User: The target is an HPt domain-containing protein from Bacteroidota, and the stretch used may be only one domain of it. The binder is an antibody Fv, a heavy and a light variable domain. Here are the sequences.
Target: MNSGANHNHFAFSHPFNDQYINELYDNDPILIDETFGDVIREYSPMLQDVFVCYRAGDIRALRSAIHRIKPLLGYVGLTSIQSECQQFESNCERDVFPSLHDDFATLSANLTSAKALIEGEKARLEAFLNSR
Starting Fv: VH: DVQLQESGPSLVKPSQTLSLTCSVTGDTISGYEWSWIRKFPGNRLEYMGYVNIFGFALYNPSLKSRISITRDTSKNQYYLDLNSVTTEDTATYYCANDDLDYWGQGTLVTVSA VL: DIVLTQSPATLSVTPGNSVSLSCRASQSVDNFLHWYQQKSHESPRLLIKAATDRVSGIPSRFSGSGSGTDFTLSINSVETEDFGMYFCQQDNSLPYTFGGGTKLEIK

A model of the two together, with the target as the first chain:
Amino acid sequence: MNSGANHNHFAFSHPFNDQYINELYDNDPILIDETFGDVIREYSPMLQDVFVCYRAGDIRALRSAIHRIKPLLGYVGLTSIQSECQQFESNCERDVFPSLHDDFATLSANLTSAKALIEGEKARLEAFLNSR
Amino acid sequence: DVQLQESGPSLVKPSQTLSLTCSVTGDTISGYEWSWIRKFPGNRLEYMGYVNIFGFALYNPSLKSRISITRDTSKNQYYLDLNSVTTEDTATYYCANDDLDYWGQGTLVTVSA
Amino acid sequence: DIVLTQSPATLSVTPGNSVSLSCRASQSVDNFLHWYQQKSHESPRLLIKAATDRVSGIPSRFSGSGSGTDFTLSINSVETEDFGMYFCQQDNSLPYTFGGGTKLEIK
Repeated sequence: MNSGANHNHFAFSHPFNDQYINELYDNDPILIDETFGDVIREYSPMLQDVFVCYRAGDIRALRSAIHRIKPLLGYVGLTSIQSECQQFESNCERDVFPSLHDDFATLSANLTSAKALIEGEKARLEAFLNSR
Repeated sequence: DVQLQESGPSLVKPSQTLSLTCSVTGDTISGYEWSWIRKFPGNRLEYMGYVNIFGFALYNPSLKSRISITRDTSKNQYYLDLNSVTTEDTATYYCANDDLDYWGQGTLVTVSA
Repeated sequence: DIVLTQSPATLSVTPGNSVSLSCRASQSVDNFLHWYQQKSHESPRLLIKAATDRVSGIPSRFSGSGSGTDFTLSINSVETEDFGMYFCQQDNSLPYTFGGGTKLEIK
């Protein structure tokens, strides 16, 4: 993993956007670690709300639930998933459920897998911070 | 349904701190991001920064040494403090939500001796 | 910083005619480009989100196109209430930036 010239530097692994995270937090790994913790704490309830709104067939509520979870993906640098959330919100404003089912299937799979990715990357960051 | 309204002084002296409040009604500010934007004479708009859903603020680098954005979820308000103002900080100040689709009406702040 | 250059600076039009407003970015902003209208003594009003997506409640005579660096706001059959300032704004990269604006005025 860390084969570069600076062993005291933490680099976020794919699919995390390392450059984006560093720009956002001015390269402050303690703030980043705290933020990952906050995101993990809030993520599951927000994701569950997304699925509740989807199962209810309430497009307006579903759009709102996606809007609320979207910034969490950005805070941890999952910028591709964040962009998918933004696109899905736009689709909710124009489309009806037959076309939304495929879009939601893709997005919801990515949102569901994201929690484990976030937890794993936080654990890597914590190990780095504890080894300093 | 979401409404934002700026309040604060319309005149601030150079070197003082400009302090503004944005009052939000129609929804709670918890769980959303909230922005400050200003418009200078001559129609130039500048994005100043935002407070994130956890209460941390992120700022335009040009303002980073002088700006503070905070919130009070119990009052459903968020705030702008801009320190050490000069006449070049004269502008109309807007609060807005994260997507910049809900804006306050704007408040003109003049910095003058 | 990403510079958004809007042209023309002023556009005079007779109501009923159609116009196009240009916004060019100094580097790609993908589709993270948004259009606002601001009339005198009013706050900016979002018209078009993500280059092409008209916001709910915005008349169908407004449309947006483009991606990457070149963007256009089109107004078909301009109405008297359409006169005012138009701004593009990007949120692809920090700091977020606005264009210098195009003034749409009655001919």
Where does the antibody sit?

Reply: Mostly on the target's helices. The site mixes greasy and aromatic residues (Y20, L24, L31, L72, Y75) with acids (E23, D38, E42, E89, E93) and bases (R63, H67, R68, K70), and loop residue D26 lies at its edge. In the starting model the heavy chain does most of the work: heavy F54 lies against D38, V39, E42 and Y75, heavy E33 hydrogen-bonds Y75, and heavy K64 pairs with D26. Structures and binding effects here are all computed, none measured, so whether any design really binds is unknown. Antibody residues carry a chain label and are numbered straight along each chain.

User: Take the mutant with heavy Y50->F/N52->R, both in CDR-H2. What do the old residues touch, and how does it fare?

Reply: Heavy Y50 only grazes the target's L24, while heavy N52 rests on Y75. The mutant ranks far lower, so the starting Fv remains the working design. Neither new side chain can be placed reliably in the model. Arginine's bulk and charge may suit the spot beside Y75 poorly, but the two substitutions are not separated.

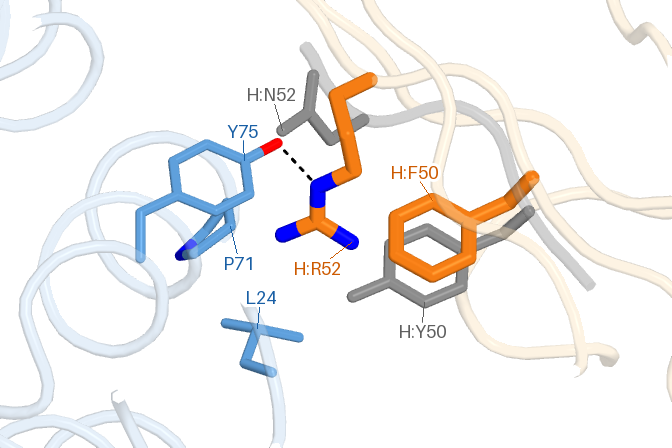
Heavy Y50->F/N52->R beside target L24, P71 and Y75, with the old side chains gray, the new ones orange and the target's residues blue. The close-ups each come from a single predicted structure, whose polar contacts are dashed; the text follows the consensus of the predictions, so the two can differ.

User: Next, heavy F54->L in the same loop. That phenylalanine covers D38, V39, E42 and Y75. Is leucine enough?

Reply: Predicted affinity falls, and the working design is unchanged. Leucine still meets the target's D38 and Y75 but loses V39 and E42. A likely reason is that it is smaller and has no aromatic ring, so it covers less of this patch.

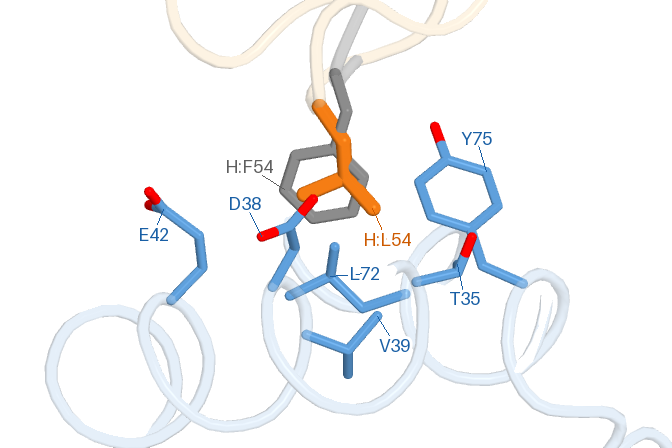
Heavy F54->L near target T35, D38, V39, E42, L72 and Y75.

User: What about heavy D98->L in CDR-H3, where the aspartate hydrogen-bonds the target's H67?

Reply: This substitution is predicted to diminish binding by a large margin, and the working design stays put. The model finds no dependable position for the leucine. Its side chain cannot hydrogen-bond, so losing the link to H67 probably contributes.

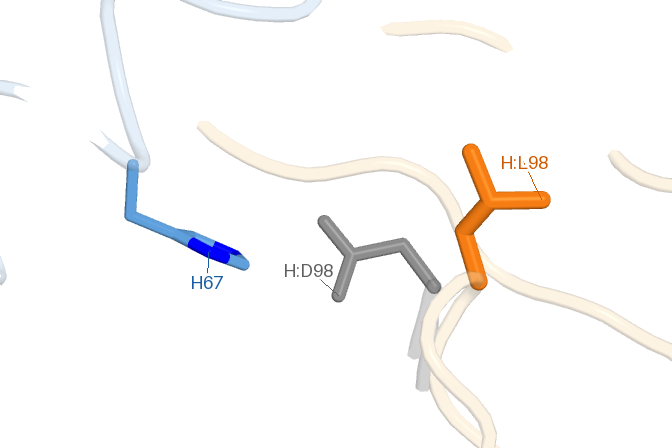
Heavy D98->L, laid onto the earlier design's pose, beside target H67.

User: Then a double mutant, heavy F54->I/F56->Y. Heavy F54 has the contacts you described, and heavy F56 leans on the target's L31.

Reply: Predicted binding is much weaker, so this mutant is set aside too. Both new side chains lose a well-defined place in the model. Isoleucine, like leucine, lacks the ring that covers the patch at position 54, which may be part of the problem; the share due to tyrosine at 56 is unknown.

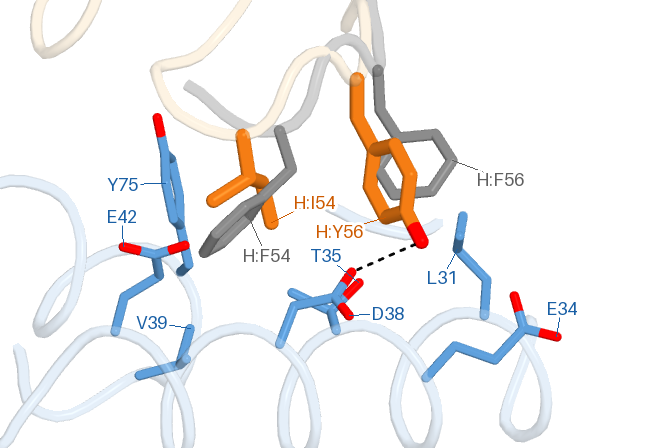
Heavy F54->I/F56->Y near target L31, E34, T35, D38, V39, E42 and Y75.

User: Moving to the light chain: K49->H, at a framework position where the lysine sits near the target's R63, positive beside positive.

Reply: Predicted affinity is about level, and the working design is kept. The histidine hydrogen-bonds the target's S90, and light F32 now touches S83. Those look like gains, yet the ranking barely moves, and the contacts don't explain why.

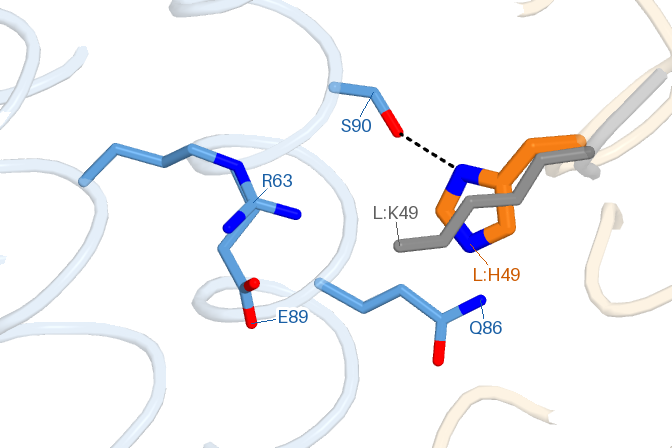
Light K49->H near target R63, Q86, E89 and S90.

User: And light D53->F/L94->T? Light D53 forms a salt bridge with the target's R94, and light L94 only grazes L24.

Reply: Again there is little change in predicted binding, and the working design carries on as before. Light F53 lies against Q87 and S90 instead of pairing with R94, while light T94 still just grazes L24. Perhaps the new packing roughly offsets the lost charge pair.

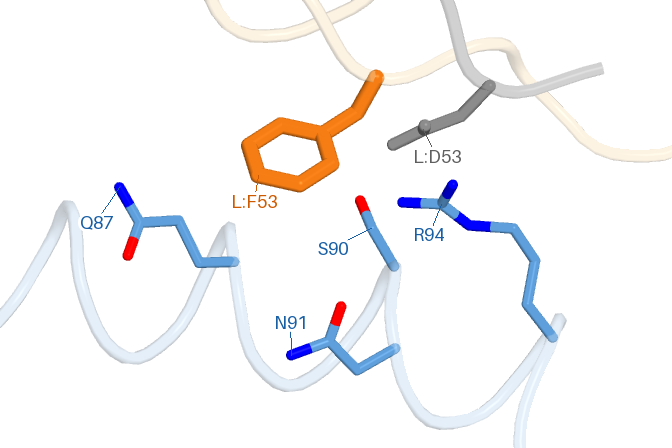
Light D53->F near target Q87, S90, N91 and R94.

User: Now heavy F56->R/light N92->K. Heavy F56 is on L31, and light N92 in CDR-L3 has no lasting contact with the target.

Reply: This mutant ranks higher, and both substitutions are carried forward in a new working design. Heavy R56 forms salt bridges with the target's E34 and D38; light K92 still has no lasting contact. A positive charge beside two acids is a plausible source of the gain, though the pair was never split.

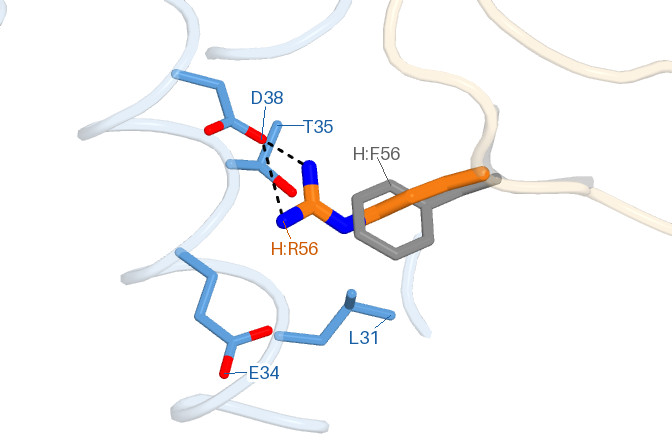
Heavy F56->R near target L31, E34, T35 and D38.

User: On that design, try heavy F54->Y/light D53->L. Heavy F54 still covers D38, V39, E42 and Y75, and light D53 now hydrogen-bonds S90 as well as pairing with R94.

Reply: Predicted affinity is lower, so neither substitution is kept. Heavy Y54 does hydrogen-bond the target's E42 and the backbone of D38, but it no longer packs on V39. Light L53 moves onto E93, and heavy R56 loses its salt bridge with E34. Light D91 gains a hydrogen bond to Q86, and light L94 reaches Y20. The new hydrogen bonds may not repay the lost packing and charge pairs, but the two substitutions can't be told apart.

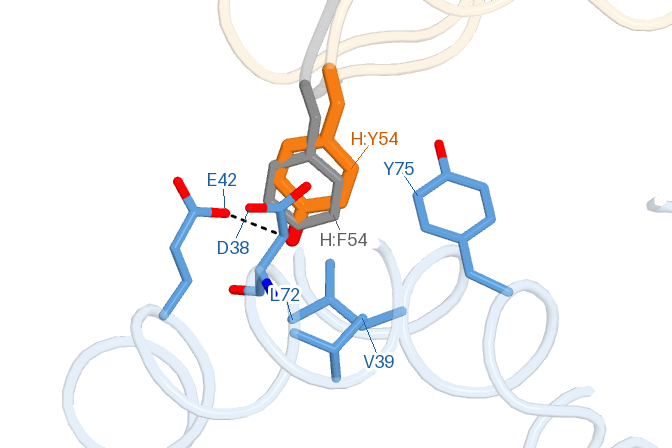
Heavy F54->Y near target D38, V39, E42, L72 and Y75.

User: What does light P95->Y do? The proline in CDR-L3 makes no lasting contact.

Reply: It is predicted to boost binding, and it joins the working design. Light Y95 itself only brushes the target's E23. More changes around it: light L94 now packs on Y20 and E23, and heavy F54 also reaches L72, while light D53 loses its hydrogen bond to S90. As the only substitution, it earns the credit, perhaps mostly through these neighbors.

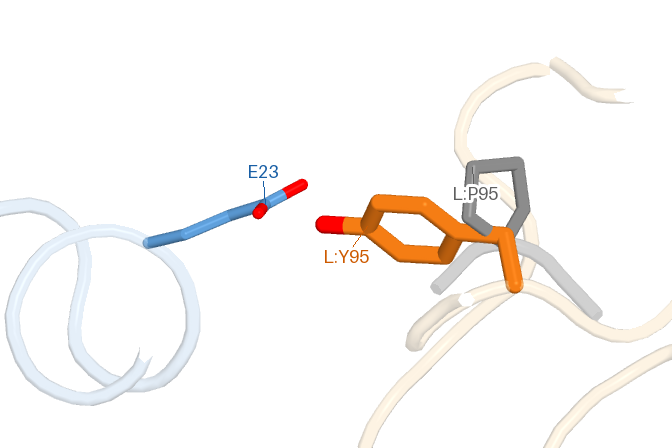
Light P95->Y beside target E23.

User: With that in place, consider heavy Y32->D/light D53->E. Heavy Y32 in CDR-H1 packs on H67 and R68, and light D53 grazes S90.

Reply: Predicted binding is weaker, and the working design holds. Heavy D32 merely grazes the target's H67, heavy D98 loses its hydrogen bond to that same histidine, and light E53 sits near E93, acid against acid. Any of these could hurt, and this mutant alone can't say which substitution matters.

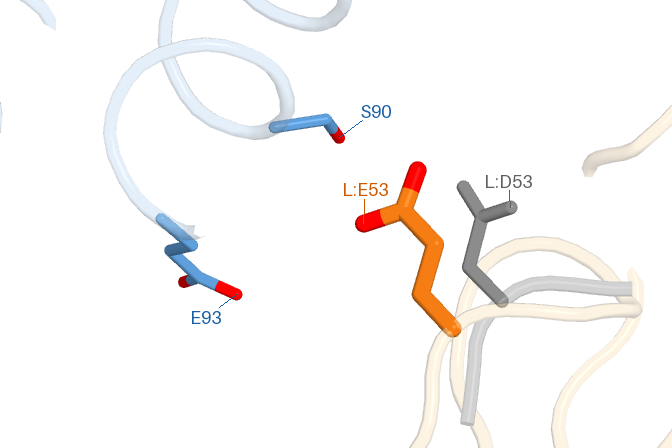
Light D53->E near target S90 and E93.

User: Then light D53->E again, this time with light L94->V. Light L94 packs on Y20, E23 and L24.

Reply: The ranking is about the same, so the working design is not replaced. Light E53 now hydrogen-bonds S90 and pairs with R94, light V94 keeps all three of leucine's contacts, light F32 touches S83, and light Y95 hydrogen-bonds the backbone of E23. Valine is greasy like leucine, which may be why it is tolerated. Why the added polar contacts bring no gain is unclear.

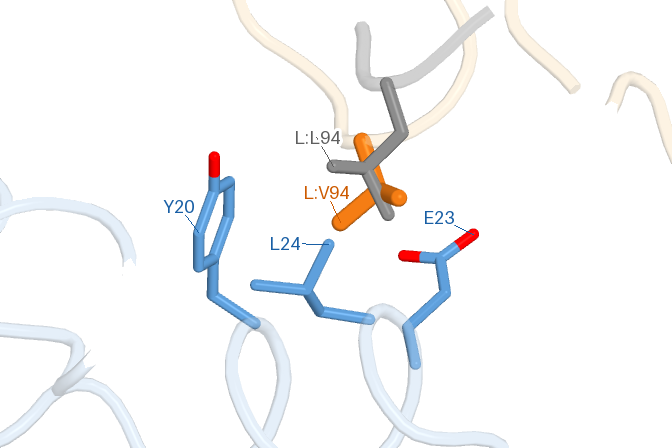
Light L94->V near target Y20, E23 and L24.

User: Back to CDR-H1 with heavy S30->T/Y32->D. Heavy S30 has no lasting contact, and heavy Y32 is on H67 and R68.

Reply: The mutant ranks lower and is not carried forward. Heavy T30 just reaches the target's R68, and heavy D32 hydrogen-bonds H67. That bond may not make up for the tyrosine's lost packing, but the threonine's part is not isolated here.

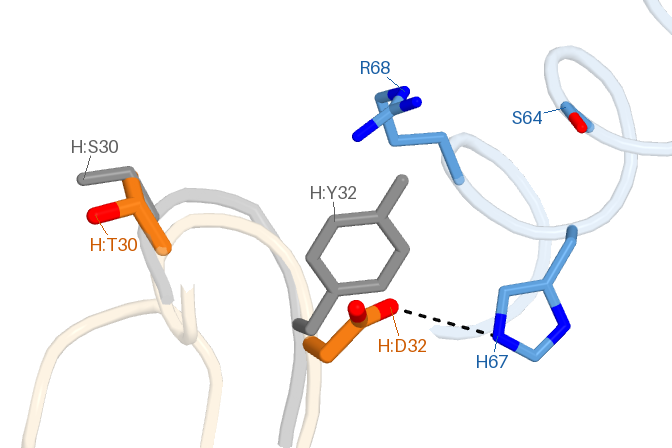
Heavy S30->T/Y32->D near target S64, H67 and R68.

User: So what happens with heavy Y32->D alone, giving up the same packing on H67 and R68?

Reply: Predicted affinity falls here too, and the working design stands. This shows that the aspartate is unfavorable without any partner substitution. Heavy D32 hydrogen-bonds H67, but heavy D98 loses its own bond to it. One acid seems to take over the other's partner while the aromatic packing disappears.

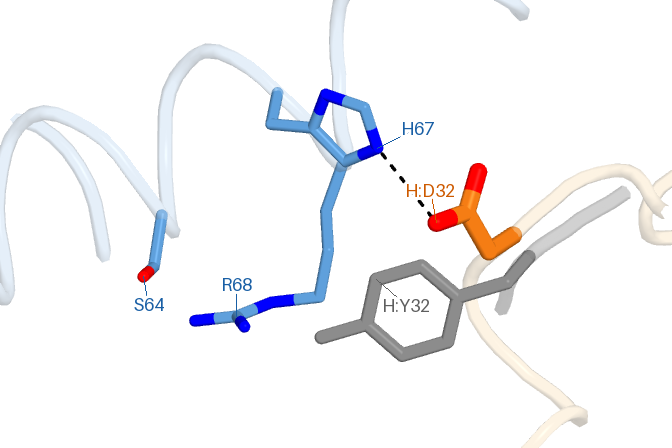
Heavy Y32->D near target S64, H67 and R68.

User: And heavy F54->L/D98->Y? Heavy F54 now covers D38, V39, E42, L72 and Y75, and heavy D98 hydrogen-bonds H67.

Reply: Predicted binding is far weaker, and the working design is retained. Heavy L54 keeps only the target's D38 and Y75, heavy Y98 has no lasting contact, and light L94 drops E23. Lost coverage at 54 and the lost bond to H67 probably both count, in unknown shares.

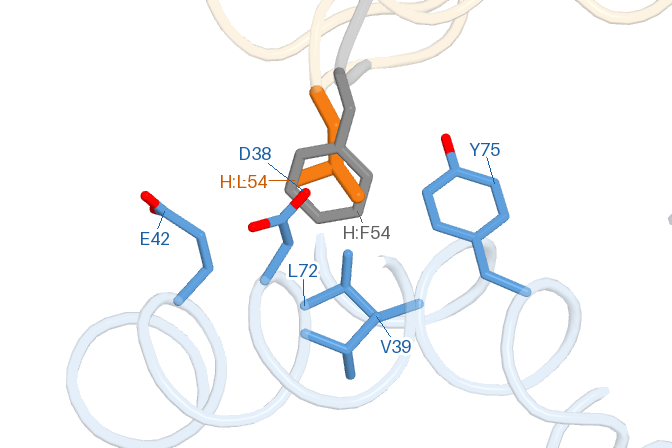
Heavy F54->L near target D38, V39, E42, L72 and Y75.

User: Which design stands as the overall best, and how does it compare with the start?

Reply: It is the one carrying heavy F56->R, light N92->K and light P95->Y, and its predicted affinity is far higher than the starting Fv's.
Final Fv: VH: DVQLQESGPSLVKPSQTLSLTCSVTGDTISGYEWSWIRKFPGNRLEYMGYVNIFGRALYNPSLKSRISITRDTSKNQYYLDLNSVTTEDTATYYCANDDLDYWGQGTLVTVSA VL: DIVLTQSPATLSVTPGNSVSLSCRASQSVDNFLHWYQQKSHESPRLLIKAATDRVSGIPSRFSGSGSGTDFTLSINSVETEDFGMYFCQQDKSLYYTFGGGTKLEIK
In its final model heavy R56 lies along the target's L31 rather than forming the earlier salt bridges, so that charge pairing is uncertain.

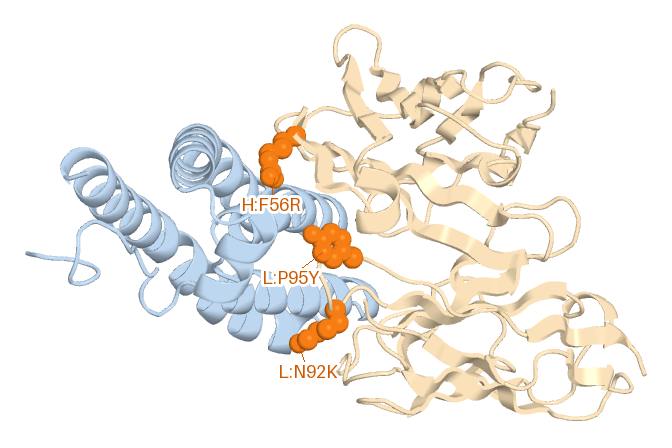
The whole final complex, with the target pale blue, the binder pale orange and the side chains that differ from the start as orange spheres.

User: What, then, does this target want from a binder?

Reply: The predictions favor a heavy chain that holds the center. Position 54 wants a phenylalanine over D38, V39, E42, L72 and Y75: leucine alone is worse, and isoleucine and tyrosine did poorly in pairs. Position 98 wants an aspartate for H67, since leucine there is very costly and tyrosine failed alongside heavy F54->L. Position 32 wants an aromatic on H67 and R68, not an acid. Heavy Y50 and N52 are best left together, as their joint replacement fares badly. At position 56, arginine near E34 and D38 looks favorable, though it was only tested with light N92->K.

On the light chain, tyrosine at 95 helps, and 94 appears to accept small or greasy side chains near Y20, E23 and L24. Position 49 tolerates histidine, and 53 is forgiving in some pairings but not all. Heavy E33, I53, L58 and K64 also touch the target, but no substitution tests them. Above all, avoid trading heavy-chain aromatic packing for a new hydrogen bond: at position 32 the predictions count that as a loss, and the tyrosine mutant at 54 hints at the same.